Interviewer: The target is a PemK-like protein from Bacillota, possibly just one domain of it.

Target sequence: MISINEDRKKLMDDILTLQQKELEACDDLRALYISMLNHHNHHNDHSCTEKGVDIRVGDICYIDFGNAFIEEIGFQHFGLILSLCKNKAYVVPMSGNERAYAQAYSKDTLNGKKHLMRLEKVGRMKKRSVLFINDSKWINTARVIDVKGHLKRDSQVFREIMTRVKDMIS

Starting minibinder: MTDDEARRELRKLLLDALLPGAWTWDQALDAVIAYAREDGLPDEFITIARRVFDENRGRHGSPAEFAFSL

Co-folded model of the target and the binder:
Amino acid sequence: MISINEDRKKLMDDILTLQQKELEACDDLRALYISMLNHHNHHNDHSCTEKGVDIRVGDICYIDFGNAFIEEIGFQHFGLILSLCKNKAYVVPMSGNERAYAQAYSKDTLNGKKHLMRLEKVGRMKKRSVLFINDSKWINTARVIDVKGHLKRDSQVFREIMTRVKDMIS
Amino acid sequence: MTDDEARRELRKLLLDALLPGAWTWDQALDAVIAYAREDGLPDEFITIARRVFDENRGRHGSPAEFAFSL
């Protein structure tokens, strides 16, 4: 009994010490804080519906991807919903990074990176984006913070995105 | 406009205000009001938003925490 409580306390102290080091090294404390809030409030929600957010295929959503390793999309980014199954969505993360946009494959940039795809402004988005095809993944839809736009699923652009994603995993 | 409708719209606009970095309570409220006017929301909403902000700014550590409570 006492040793179980002492072990728990020691682990909590070790976690807090590590977290302090992580906070001191973090380049974007605001993004970390938003991610912690989203997880704290919604990690037990089965879906975005429980947080009052409705989504559909083709929606461009503001999504909290959480902590990431290097070269992974982390924290808050837009993402395109490609598929819905139960309480999960298959999403392609997006970024407004102009350097990644310039490096992306296109008909005009034959040496461009094929895991990156350009996407022009959609709906009320403020700027053009790049899709990170090789960071596509299933997420619990409770990670979705809000819906920001929509790309019609029968559009040529949507079909191209689906093709690029399928090619990446086949 | 019902309180439920106003709170849903407030959540939406407050989350939008957080994207460009409106992180103080005054910045967040100003951005929410500006966005509400751009969207053509009635003055009734703005009155409700000011009241709800005043009621909550002492209950939360930040506008972001408030947004996630809505």

Designer: Every structure and outcome here is a prediction, and none rests on a binding measurement.

Interviewer: What does L19F do, in the binder's first helix?

Designer: It is computed to be about neutral, so the starting design remains the baseline. L19 rests against the target's Y62, and the larger phenylalanine also reaches I34, Q76 and I145. The contacts don't explain why that extra reach brings no gain.

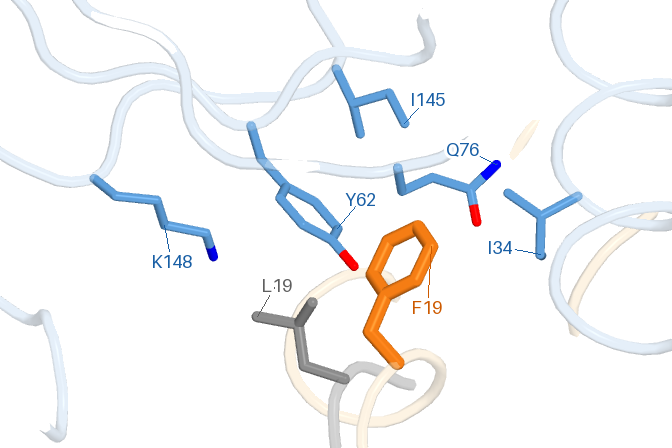
L19F beside target I34, Y62, Q76 and I145, with the old side chain gray, the new one orange and target residues blue. Here and below, any dashes link polar atoms that lie close in one sampled model; a bond that most other predictions lack is treated as absent in the text.

Interviewer: How about E9Q in helix 1 with A64G in helix 4?

Designer: That mutant is inferior by the score, and has no reliable docked position. E9 has no lasting contact with the target, while A64 grazes its Y33, I34 and L37. Glycine removes that methyl group and may loosen the helix, but the two effects can't be separated.

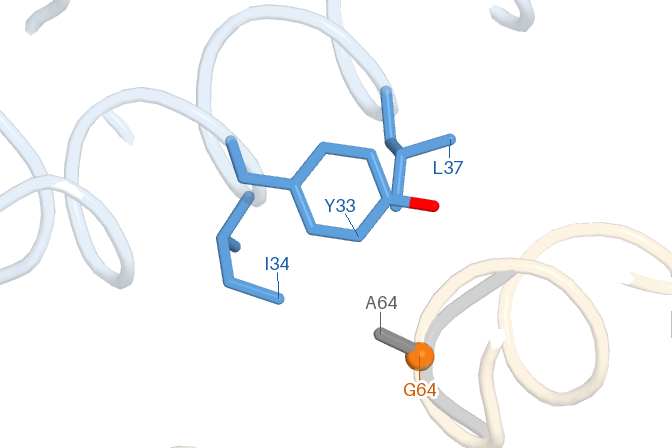
A64G overlaid on the baseline's pose, near target Y33, I34 and L37.

Interviewer: And L15I with F68I?

Designer: The pair is computed to be unfavorable, and the binder's placement becomes uncertain. L15, in helix 1, leans on target I145. F68, in helix 4, covers target I34, L37, N38 and H42. Isoleucine may be too small to replace that ring, though either mutation could be responsible.

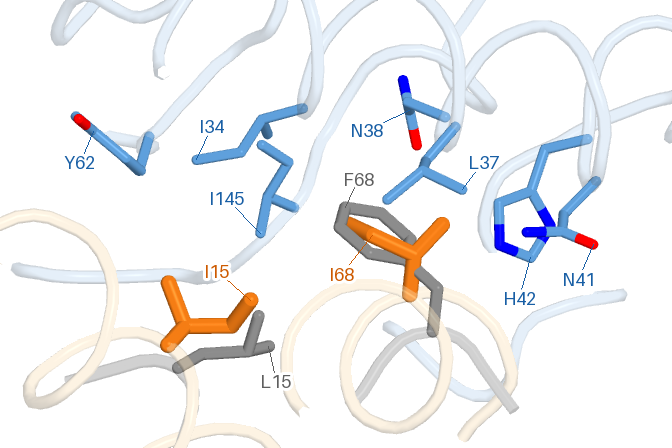
F68I and L15I with target I34, L37, N38, H42 and I145.

Interviewer: What happens with L19I and S62Y, the latter in the loop before helix 4?

Designer: This mutant is superior by the score and becomes the baseline. I19 keeps leucine's contact with target Y62. The binder's own residue 62 trades a hydrogen bond to target Y33 for packing against it, plausibly burying more surface. Binder R11 also no longer sits near the like-charged target K51. Neither mutation can claim the gain alone.

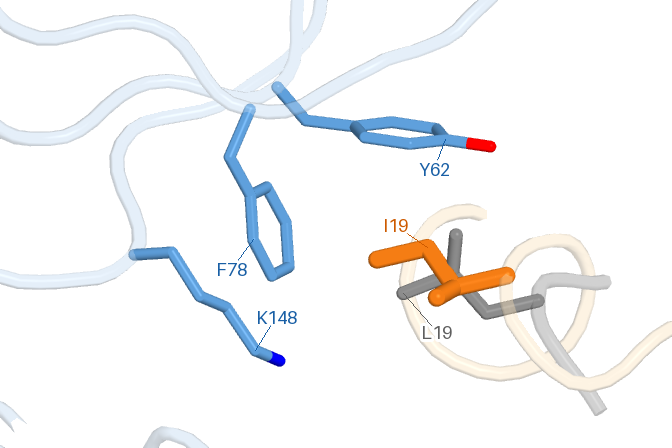
L19I with target Y62, F78 and K148.

Interviewer: Suppose we add L15K and A64S.

Designer: They are computed to be strongly unfavorable, leaving no dependable model of the complex. L15K puts a charge where leucine meets target I145, and A64S puts a hydroxyl beside target I34 and L37. Both make nonpolar contacts more polar, which is the likely trouble.

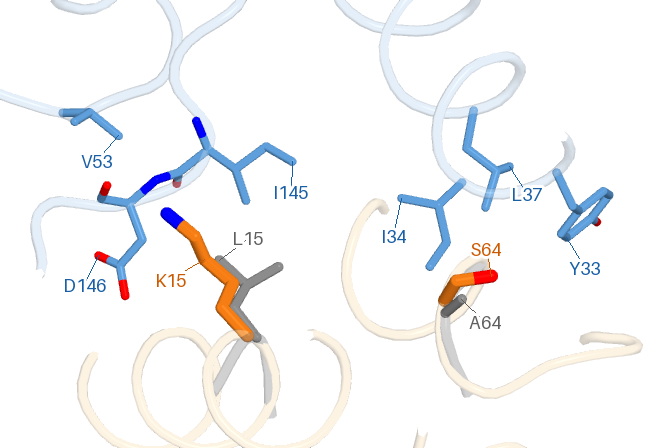
L15K and A64S overlaid on the baseline's pose, near target I34, L37 and I145.

Interviewer: What about F68Y by itself?

Designer: It is far inferior by the score, with no convincing binding mode. Only a hydroxyl is added to the ring that lies against target I34, L37, N38 and H42. I infer that the ring's tip has no room for it, or no suitably placed partner.

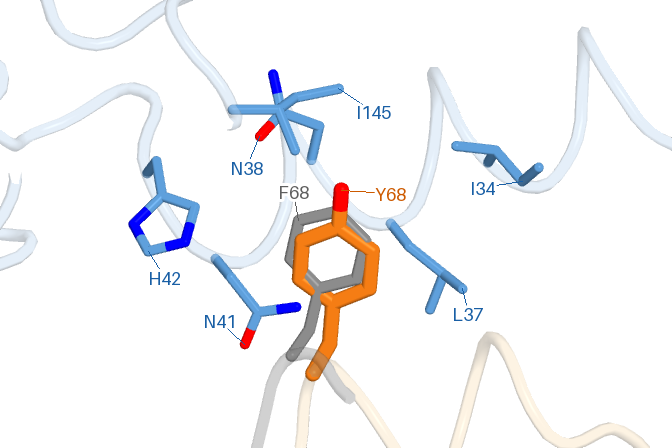
F68Y among target I34, L37, N38 and H42.

Interviewer: How do I19K and W23E fare?

Designer: Together they are computed to be highly unfavorable, and the docking becomes unreliable. I19 touches target Y62, while W23, in the loop after helix 1, lies across target R30, Y33 and I34. Glutamate could in principle pair with R30, but replacing two hydrophobic side chains with charges probably costs too much packing.

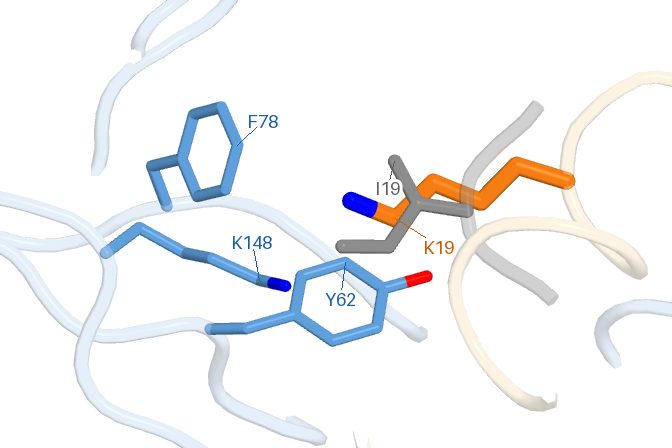
I19K with target Y62, F78 and K148.

Interviewer: And R11A in helix 1 with E65Q in helix 4?

Designer: The mutant is roughly level by the score, so the baseline stays. R11 only brushes target V53 and I145, and alanine loses that touch. Residue 65 moves from target L37 to Y33, packing and hydrogen bonding there. The binder shifts, bringing its K12 against target D146 and its I19 against Q76, with no net benefit.

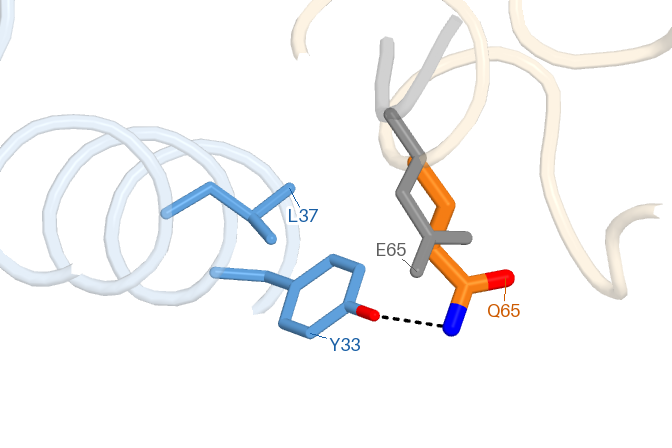
E65Q beside target Y33 and L37.

Interviewer: What comes of W23V with R59E?

Designer: That combination is much inferior by the score, and cannot be placed on the target with confidence. R59, in helix 3, has no persistent target contact. Valine is hydrophobic but can hardly span target R30, Y33 and I34 as tryptophan does. I suspect that loss, although the charge reversal may contribute.

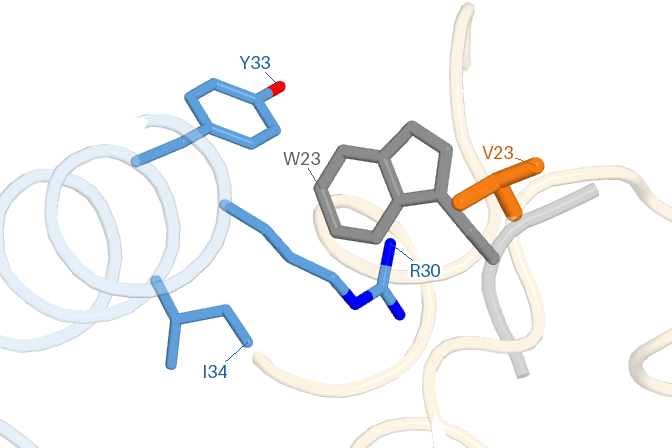
W23V with target R30, Y33 and I34.

Interviewer: And D16R with A22P?

Designer: The effect is computed to be very unfavorable, with no trustworthy pose. D16, in helix 1, forms a salt bridge with target K148, despite lying near the acidic D146. Arginine would turn that attraction to K148 into repulsion. A22 makes no regular contact, but proline could distort its loop, which also carries W23.

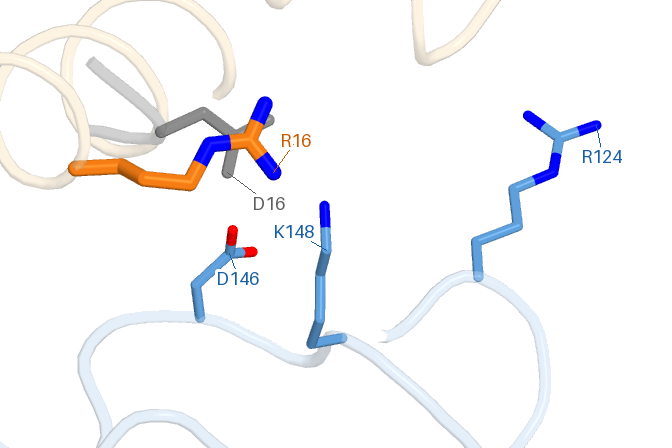
D16R near target R124, D146 and K148.

Interviewer: What do P20W and A64V do?

Designer: They are computed to be favorable, and both enter the baseline. P20, in helix 1, has no stable contact, whereas tryptophan reaches target F78, M125 and K126. V64 settles against target Y33 and L37, firming up alanine's light touch on that helix. Binder Y35 gains a hydrogen bond to target K126, I19 reaches K148, and F68 exchanges I34 and H42 for I145. Both larger side chains seem to fill unused space, so I can't divide the credit.

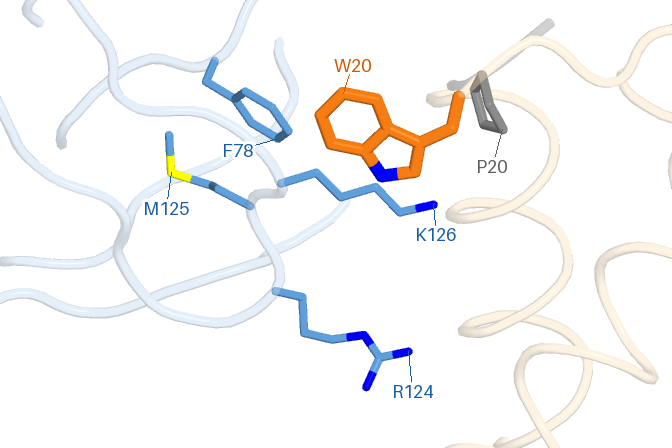
P20W with target F78, R124, M125 and K126.

Interviewer: What if E65D shortens that acid by one carbon?

Designer: The result is superior by the score, and D65 is carried forward. It keeps the hydrogen bond to target Y33 and now leans on that ring instead of L37. Binder V64 gains target I34, and F68 regains H42, suggesting that the shorter side chain lets helix 4 seat more closely.

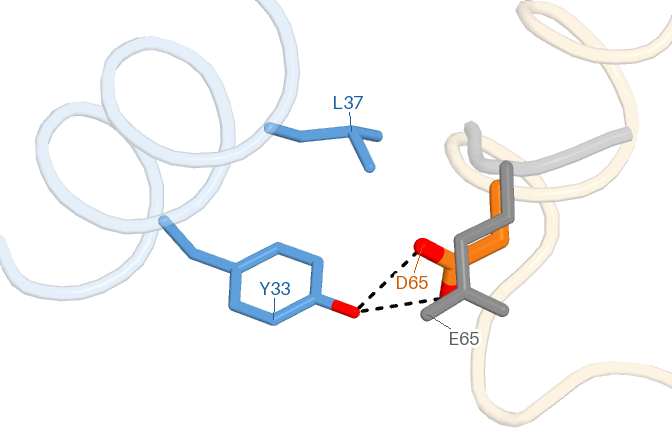
E65D beside target Y33 and L37.

Interviewer: How about W23V with the binder's Y62S?

Designer: By the score it is far inferior, and the binding geometry is left unresolved. It removes two aromatic side chains from one target helix: W23 against R30 and I34, and binder Y62 against Y33. Both W23V mutants lose heavily, but neither isolates that mutation.

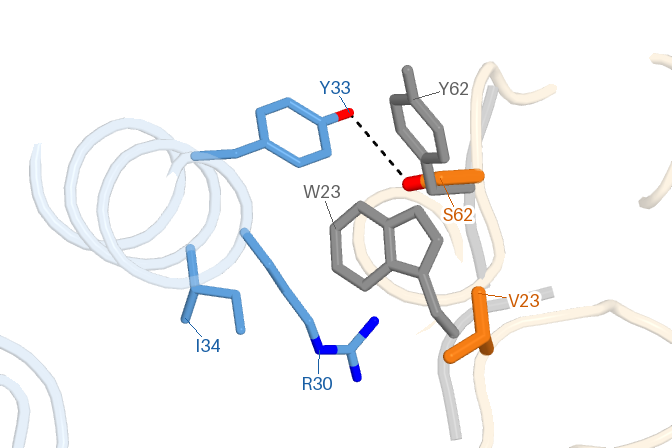
W23V and Y62S with target R30, Y33 and I34.

Interviewer: Then what does W23A do alone?

Designer: It is computed to be unfavorable. Alanine loses target I34 and only skims R30. This does isolate the position, and suggests that the broad indole ring supplies coverage a small side chain cannot.

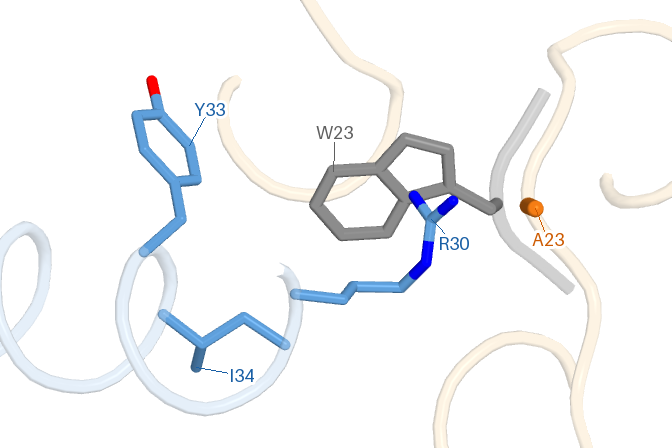
W23A with target R30, Y33 and I34.

Interviewer: What about K12A and L15I, both in helix 1?

Designer: That mutant is superior by the score and takes over as the baseline. K12 presses against target R124, positive beside positive. Alanine removes that likely repulsion, and its backbone hydrogen bonds to target K148. I15 keeps leucine's contacts with target I145 and D146 and adds K148. So isoleucine is acceptable here, which casts more suspicion on F68I in the earlier pairing, though the background has changed.

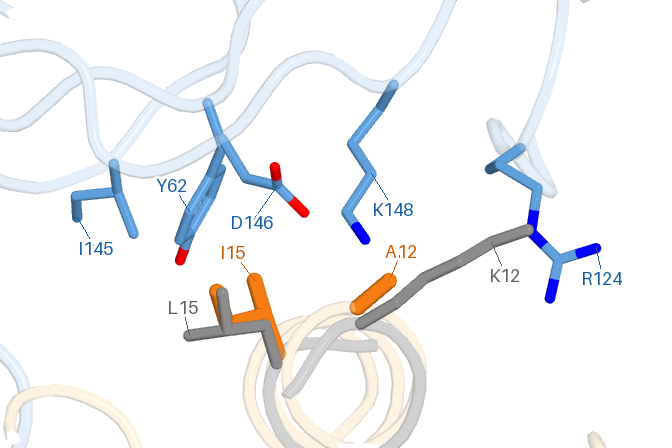
K12A and L15I with target R124, I145, D146 and K148.

Interviewer: And the binder's Y62F with F68D?

Designer: They are computed to be markedly unfavorable. F62 makes only glancing contact with target Y33 and L37, where tyrosine rested on Y33. D68 hydrogen bonds to target H42 but gives up the ring's packing against I34, L37, N38, H42 and I145. Binder V64 slides from target Y33 toward N38, D65 bonds to N41, and W23 and Y35 lose packing too. The new polar contacts apparently don't compensate.

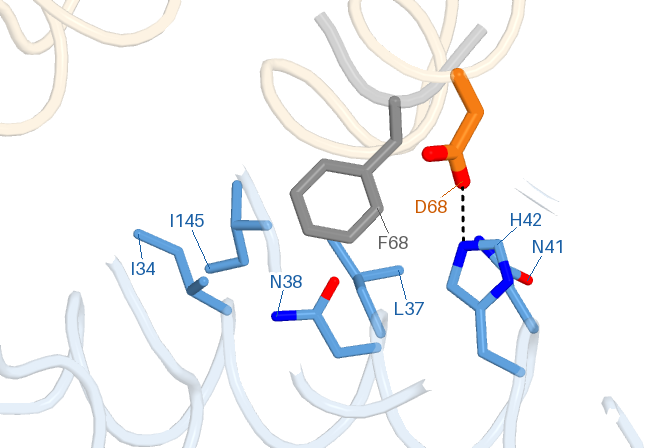
F68D among target I34, L37, N38, H42 and I145.

Interviewer: How does F68N compare with the baseline?

Designer: It is inferior by the score. Asparagine keeps contact with target L37 and hydrogen bonds to N38, N41 and H42, but loses I34 and I145. Those bonds may merely replace ones to water, while phenylalanine buries nonpolar surface.

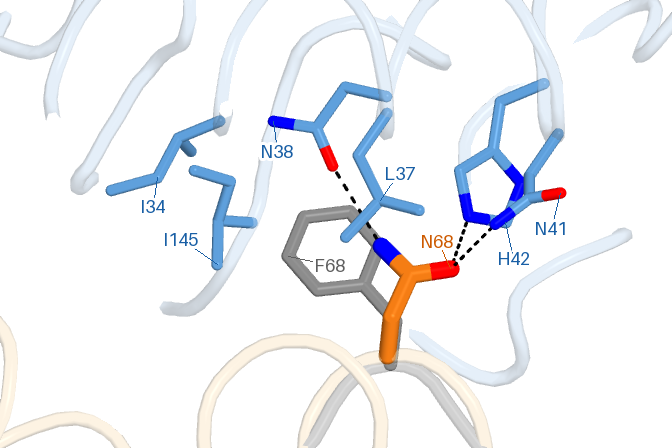
F68N with target I34, L37, N38, N41, H42 and I145.

Interviewer: What happens with I19R and the loop mutation G21Q?

Designer: The pair is computed to be strongly unfavorable. R19 still touches target Y62 and F78 but loses K148, whose charge may repel it. Residue 21 only grazes target R30 either way, though glutamine could strain a loop suited to glycine. Binder W23 gains target Y33, but I15 loses K148, W20 loses F78, and D16 loses its salt bridge to R124.

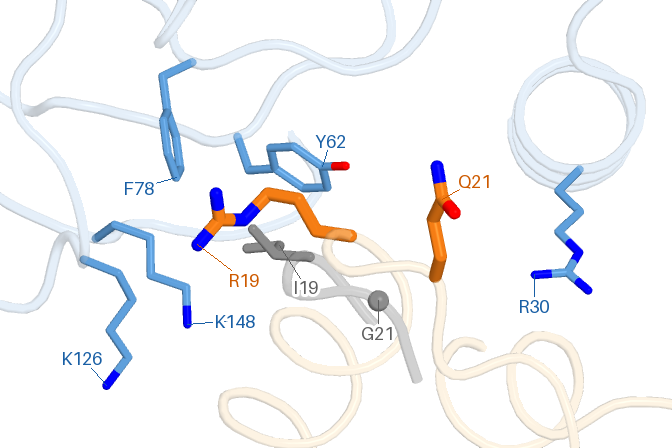
I19R and G21Q with target R30, Y62, F78 and K148.

Interviewer: Which design comes out best overall?

Designer: The one carrying K12A, L15I, L19I, P20W, S62Y, A64V and E65D. It is far superior to the start by the score, and its interface is predicted with confidence.

Final sequence: MTDDEARRELRALLIDALIWGAWTWDQALDAVIAYAREDGLPDEFITIARRVFDENRGRHGYPVDFAFSL

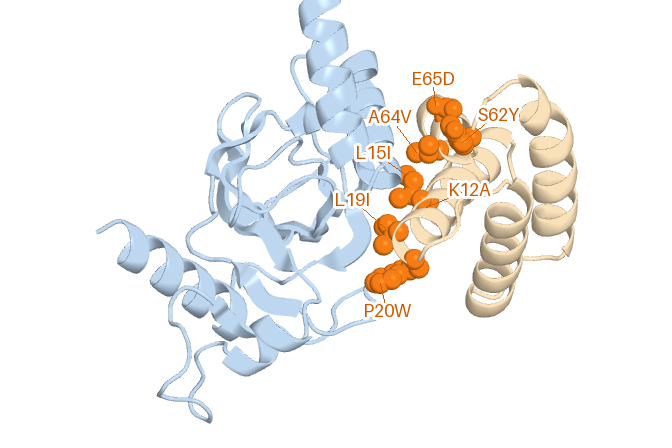
The whole final complex, with the target pale blue, the binder pale orange and side chains that differ from the start as orange spheres.

Interviewer: So what does this target want from a binder?

Designer: The predictions favor hydrophobic coverage of two areas. Along the target helix from R30 to H42, they favor tryptophan at binder position 23, tyrosine at 62, valine at 64 and phenylalanine at 68, with a short acid at 65 bonding to Y33. Across the target's strands and neighboring loop, they favor nonpolar residues at binder 15 and 19, against I145 and Y62, and tryptophan at 20, against F78, M125 and K126.

Around that packing, the best design pairs its D16 with target R124 and K148, D39 with R124, and Y35 with K126. Its R11 pairs with target D146, though that arginine looked dispensable in an earlier baseline.

The predictions argue against shrinking W23 or replacing F68, even with tyrosine or a residue that adds hydrogen bonds. They also disfavor positive charge at binder 12, 15, 16 and 19, near the target's basic R124 and K148, although that lesson rests on paired mutations.